Interviewer: What surface does the binder cover?

Designer: A patch of strand, loop and helix on a YokE-like PH domain-containing protein from Chitinophaga. Structures and binding changes here are computed predictions, never measurements.

Interviewer: The target sequence is: MIQHEIKPSILLSIFKRKGGEGLLTRIIYESNDQTYVNQLALLEPTESALICCRQDESNWVLLTDKRILEQKGAALFSLYFTEMADVTLALRGEQTENGPPKGNFTRLKLKDKQDKEYIISVEAGASFQGLLQVLHYIIGKK

The starting minibinder, our current lead, is: SRIRRRVRRVLARLSERFPGLFARLPESAADDVAEAAEERYAESGGGTPPASIIAPILLRFLSMYADDSEEIRRLRADIARLLFS

The two are predicted to dock like this:
């Protein structure tokens, strides 16, 4: 690892400059925000929640200063930045089997250091771009 | 595959005109675009010309790394010239 700690303020600055909040994707300013109580309960004591895309209580993505988490129905996924090797756009199977790909992307493809791939789903638009750029920064910092 | 070779050729020509954009691309970009194009072409049963499949995938992908809307317009024009001329 070439650099020390990833600073939350830098991640938020990139997100704001390269993207911005969306309808579902919001910056978490308070560690006791009741909107995100269930997400915040999953975190380590020293872990700071930064950005959450929340569709409902069973479908959300949370970026922290240490990892990215996704709940998709009953399945909970977690990938620490120290294990993340790559992030890109998910191009294959993007539309349902019925039509051409549309407008903005909604899926990020993550790859860990064991070359295992994961697809996470977030809101399209500025906030997607912001999250993509934050993750690129995190990977390039390592 | 012929789609993969065509994708790589177009990307090589675009990299000459868009060096800043190409410096920001992930290393897997060429493979990702080619695989998506191969998947779409197979789904068409070979009925859709490869250029018509590659162009929108390539434009959509590269636009995520463009600086602004002017660069996107230049990308669209160059992709069209390289694939449909």

First comes A36P, in binder helix 3, where alanine rests against target L91.

Designer: It ranks worse, with no reliable placement on the target. Proline lacks a backbone NH and probably distorts the helix.

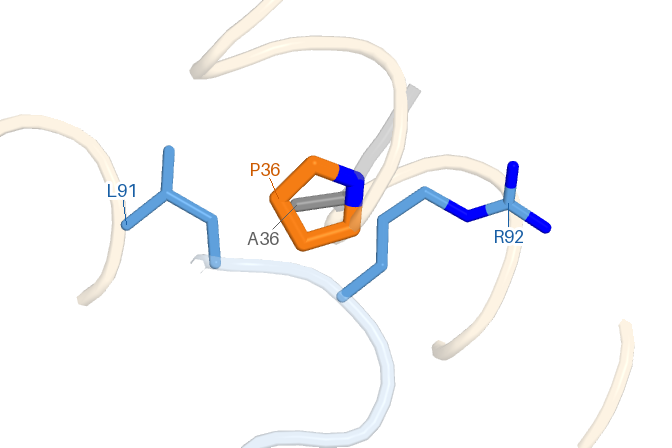
A36P near target L91 and R92, with the old side chain gray, the new one orange and the target blue. Each close-up shows one of several predicted models, with close polar atoms joined by dashes; the description keeps to bonds found in a majority of the models.

Interviewer: E35Q+E39H+F61T? Binder E35 grazes target R92, E39 pairs with R92 and hydrogen-bonds to the G93 backbone, and F61, in helix 4, contacts target L89 and L91.

Designer: Predicted binding is reduced, and the placement is uncertain. Lost charge pairing or lost hydrophobic bulk could each be responsible.

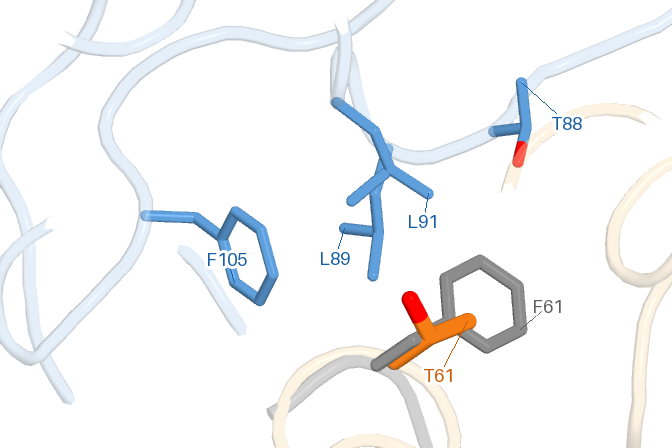
F61T near target L89 and L91.

Interviewer: R24G, in helix 2, where arginine has no lasting target contact?

Designer: Predicted binding is essentially unchanged, so the lead stays. Glycine has no partner either, though binder Y65 gains contact with target L132, and binder D67 pairs with target K18.

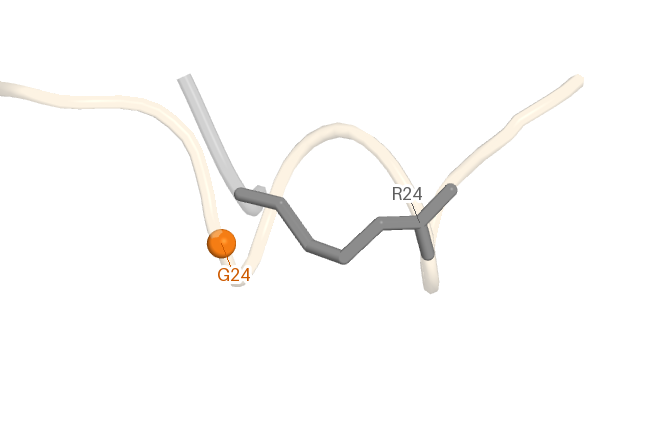
R24G, with no target residue close enough to draw.

Interviewer: E27K+M64V? Loop residue E27 has no steady partner. M64, in helix 4, meets target L89, F105 and F128, and its backbone hydrogen-bonds to Q129.

Designer: This comes out ahead in the prediction and becomes the current lead. V64 keeps those contacts except F128, K27 has no steady partner, and binder E35 settles against target R92. Compact valine may suit this hydrophobic patch, but either mutation could explain the gain.

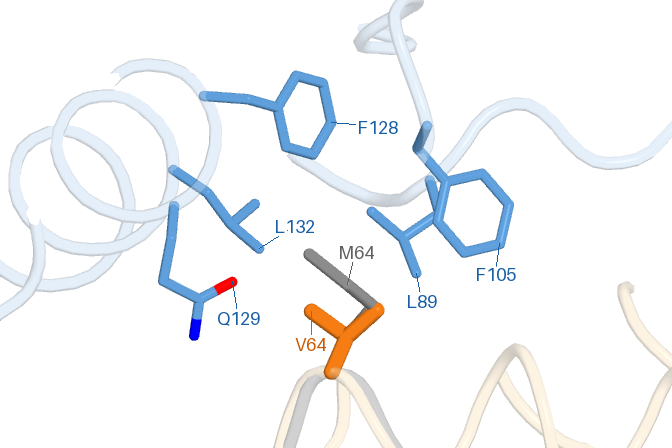
M64V among target L89, F105, F128 and Q129.

Interviewer: V33L+V64P? V33, in helix 3, brushes target L91, while V64 sits against target L89 and F105.

Designer: Predicted affinity decreases sharply, leaving no dependable arrangement. Proline may disrupt helix 4, although leucine could also crowd the interface.

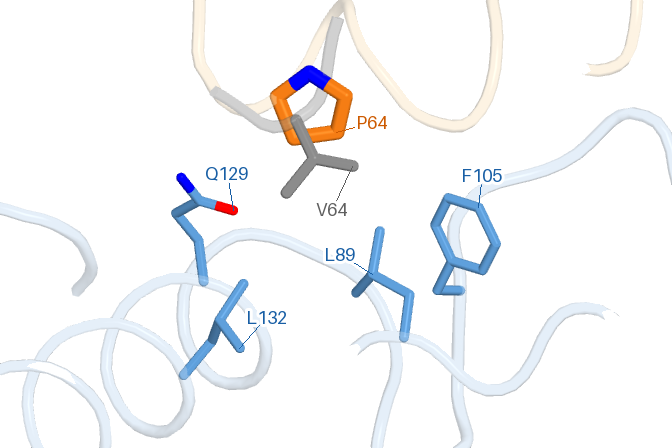
V64P near target L89, F105 and Q129.

Interviewer: S28Y+R40E+Y65N? S28 skims target D86 and T88, R40 skims E94 and the G99 to P101 loop, and Y65 leans on and hydrogen-bonds to target H136.

Designer: It ranks far worse, and its position is unresolved. Losing the tyrosine ring at 65 is one plausible cause among three.

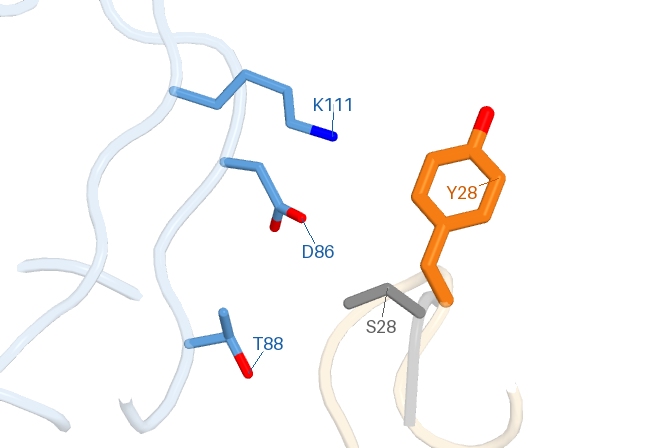
S28Y near target D86 and T88.

Interviewer: F61Y alone, at the ring lying against target L89 and L91?

Designer: The modelled interaction gets much weaker, without a trustworthy placement. Only a hydroxyl is added, so this spot probably lacks room or a hydrogen-bond partner for it.

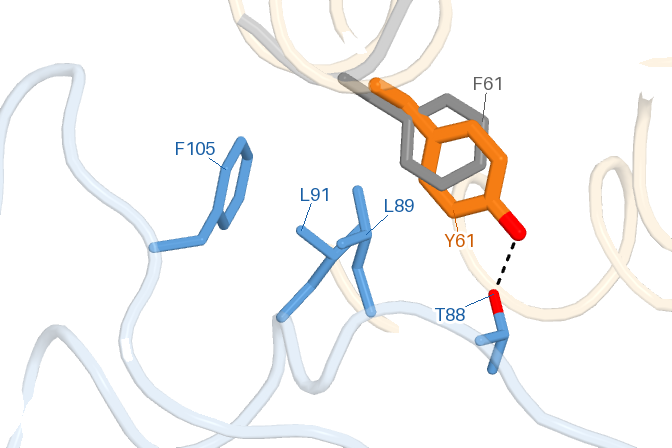
F61Y beside target L89, L91 and F105.

Interviewer: D32T+A77R? D32, in helix 3, hydrogen-bonds to target T88 and pairs with K109. A77, in helix 5, has no steady partner.

Designer: Predicted binding is improved, and both mutations carry forward. T32 keeps the T88 bond and adds contact with L91, while binder E35 takes over K109. R77 finds no partner, and binder R60 loses a hydrogen bond to the target's G103 backbone. Threonine's hydroxyl and methyl plausibly suit this mixed surface, though its effect isn't isolated.

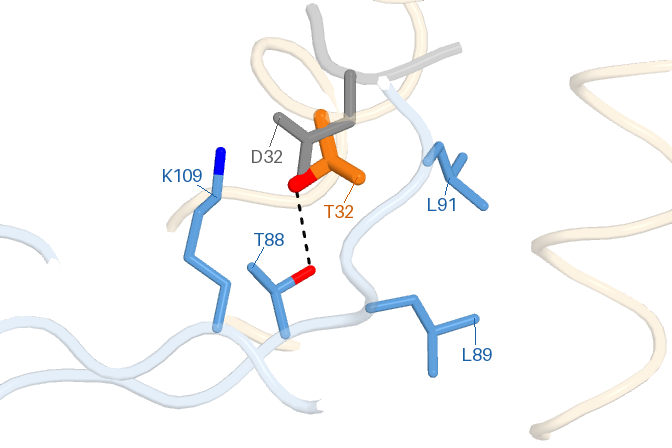
D32T near target T88, L91 and K109.

Interviewer: R24K+K27R+F61E? R24 grazes target H136, K27 lies near the similarly charged target K142, and F61 covers the two target leucines.

Designer: It comes out far behind in the prediction, with no settled position. The first two swaps are conservative, so a charge against the leucines is the likeliest problem.

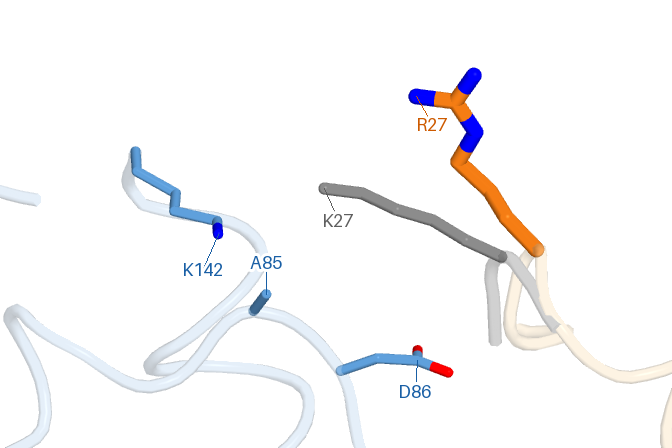
K27R near target D86 and K142.

Interviewer: K27L+E39M? K27 is near target K142, and E39 holds target R92 and the G93 backbone.

Designer: This ranks much worse. M39 still touches R92, but the salt bridge and hydrogen bond are gone, and binder E35 loses its packing against R92. L27 only brushes target D86, and binder Y65 gains target L132. That suggests greasy contact cannot replace the carboxylate at 39, though L27 may contribute.

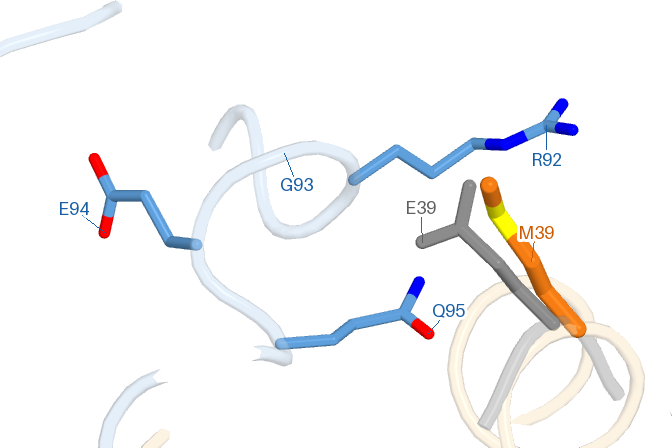
E39M beside target R92 and G93.

Interviewer: P26A+F61M? Loop residue P26 nestles against target T88 and H136, and F61 against L89 and L91.

Designer: Predicted binding is greatly reduced, and the arrangement is uncertain. Both swaps stay nonpolar but give up a rigid ring, so shape may matter at either site.

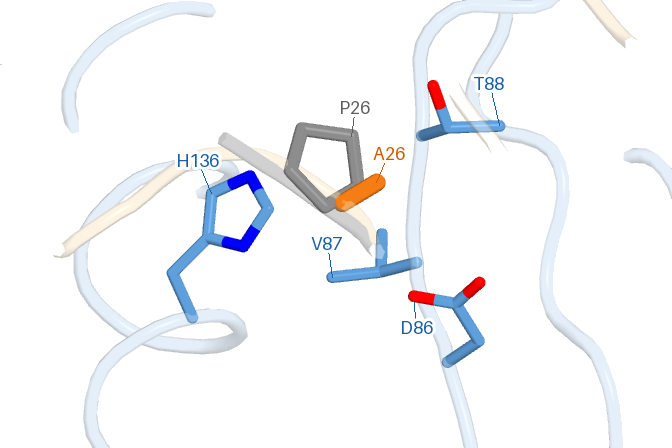
P26A near target T88 and H136.

Interviewer: S52E, in helix 4, where serine makes no regular target contact?

Designer: Predicted affinity increases, making this the current lead. E52 has no steady partner either, though the backbone of binder A66 gains a hydrogen bond to target K102. The contacts don't clearly explain the gain.

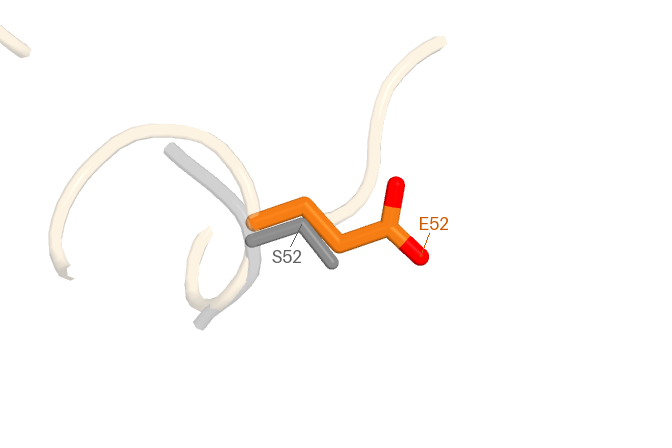
S52E, with no target residue close enough to draw.

Interviewer: E35R? The glutamate lies against target R92, pairs with K109 and sits near E117.

Designer: The modelled interaction gets far weaker, with no reliable placement. Arginine probably meets repulsion from R92 and K109, outweighing any attraction to E117.

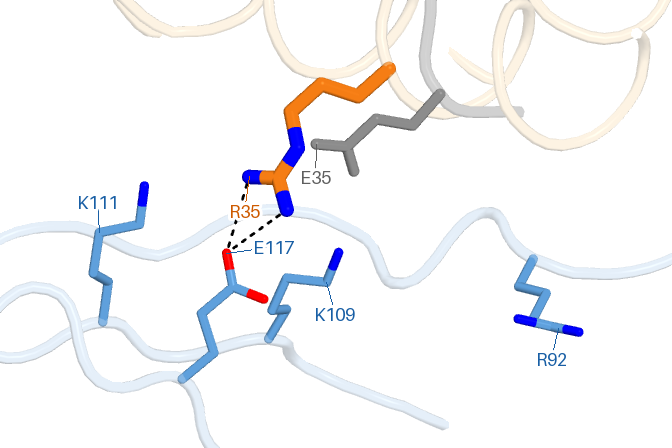
E35R among target R92, K109 and E117.

Interviewer: R6E+R8E+R24G? R6 and R8 are in helix 1, and none of these arginines holds a steady target contact.

Designer: It ranks better, and all three join the lead. G24 just brushes target H136 and binder R40 gains target T96, while the backbone bonds from binder V64 and A66 disappear. R24G was neutral earlier, so the glutamates may matter more, perhaps by lowering positive charge opposite a patch rich in lysine and arginine.

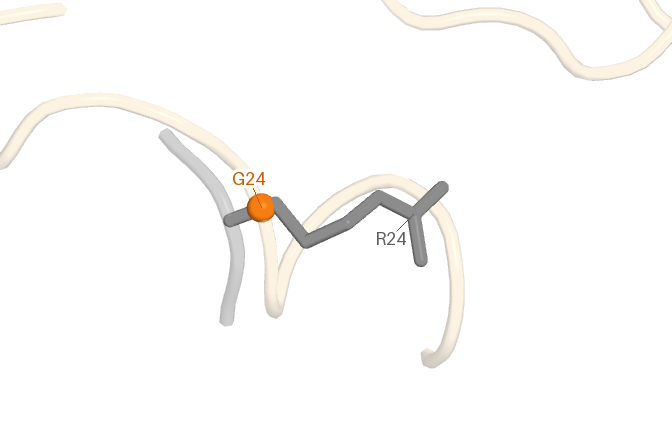
R24G, with no target residue near enough to show.

Interviewer: E35W+R40L? E35 engages target R92 and K109, and R40 rests on target T96.

Designer: Predicted affinity decreases steeply, and the position is unresolved. As with E35R, the acid facing two positive residues is gone, though L40 could share the blame.

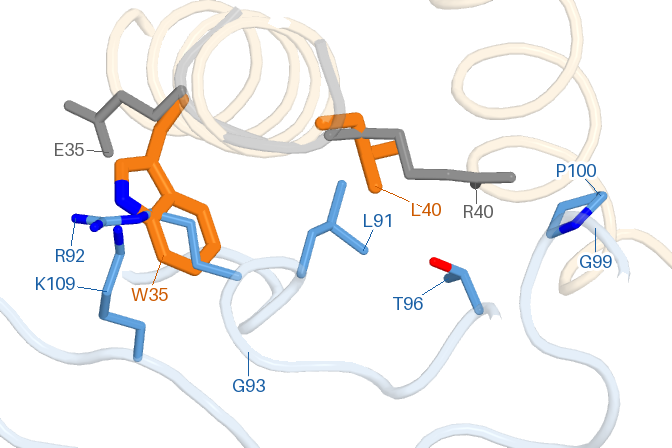
E35W and R40L near target R92, T96 and K109.

Interviewer: A36V+R60A? A36 touches target L91. R60, in helix 4, pairs with target E94 and lies along P101 and F105.

Designer: It comes out behind in the prediction. V36 keeps L91, but A60 only grazes target P100 and F105. Binder E35 also loses its packing on target R92, and binder E39 its bond to G93. Losing arginine's reach and charge probably hurts, and valine may nudge helix 3.

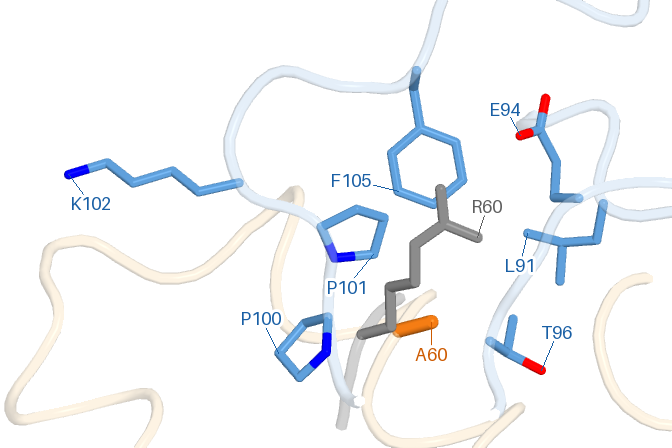
R60A near target E94, P101 and F105.

Interviewer: P26D alone, where proline meets target T88 and H136?

Designer: It ranks far worse and has no dependable placement. Aspartate removes the ring's packing, likely loosens the loop, and brings negative charge near target D86.

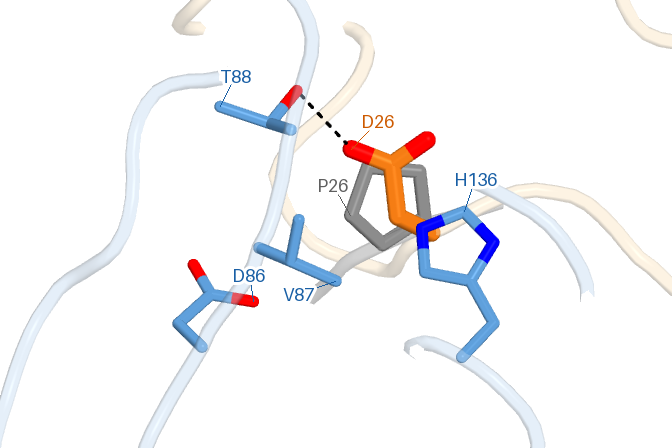
P26D near target D86, T88 and H136.

Interviewer: K27F+R60H? K27 lightly touches target D86, and R60 spans target E94, P101 and F105.

Designer: Predicted binding is heavily reduced, with the arrangement in doubt. Shorter, mostly neutral histidine probably cannot maintain the E94 pairing, but F27 may also interfere.

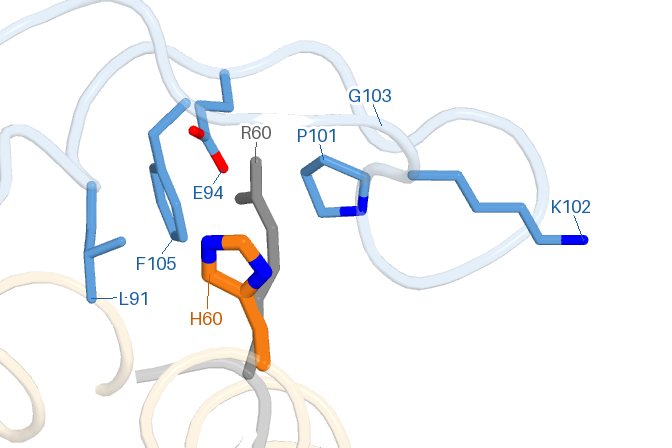
R60H near target E94, P101 and F105.

Interviewer: P26L+K27L+E35R? P26 contacts target T88 and H136, K27 skims D86, and E35 engages R92 and K109.

Designer: The modelled interaction gets much weaker, again without a settled position. E35R was already very costly alone, so this says little about the leucines.

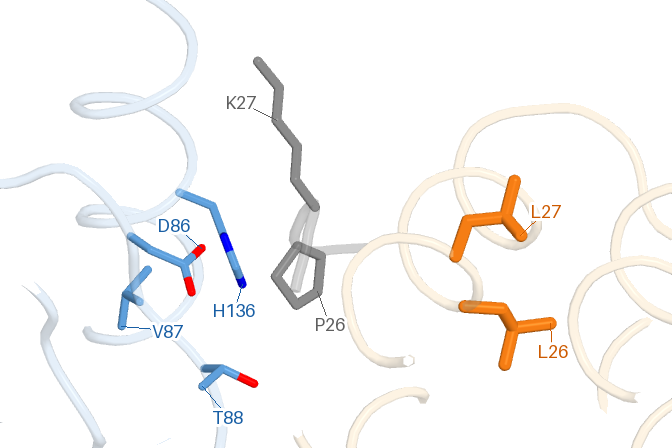
P26L and K27L near target D86, T88 and H136.

Interviewer: Which design is best overall?

Designer: The one carrying R6E+R8E+R24G+E27K+D32T+S52E+M64V+A77R. It ranks far better than the start, and its predicted interface is confident.

Its sequence is: SRIRREVERVLARLSERFPGLFAGLPKSAADTVAEAAEERYAESGGGTPPAEIIAPILLRFLSVYADDSEEIRRLRRDIARLLFS

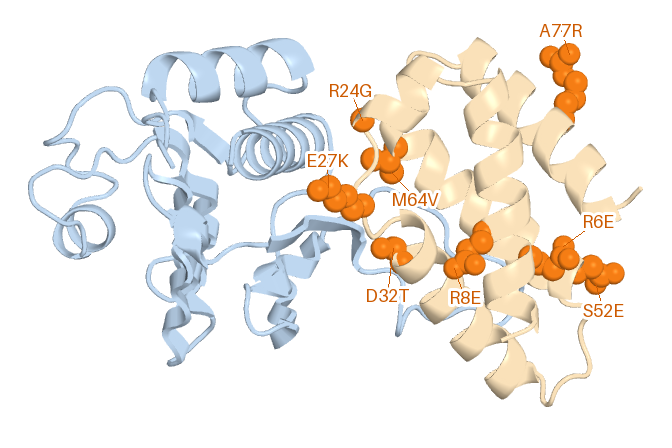
The final complex, with the target pale blue, the binder pale orange and the changed side chains as orange spheres.

Interviewer: What does this target want from a binder?

Designer: The predictions favor a nonpolar center on target L89, L91 and F105, made of phenylalanine at binder position 61, compact valine at 64 and small alanine at 36. Beside it, binder T32 contacts target L91 and hydrogen-bonds to T88, P26 fits against T88 and H136, and Y65 covers L132 and H136.

Around that, they favor complementary charges: binder E35 and E39 facing target K109 and R92, and binder R60 reaching target E94. Acidic residues away from the interface may help too. Single mutations give the clearest warnings: avoid a hydroxyl on the ring at 61, positive charge at 35, aspartate at 26 and proline at 36. The evidence for the other positions comes from contacts and combined mutations, so it is less certain.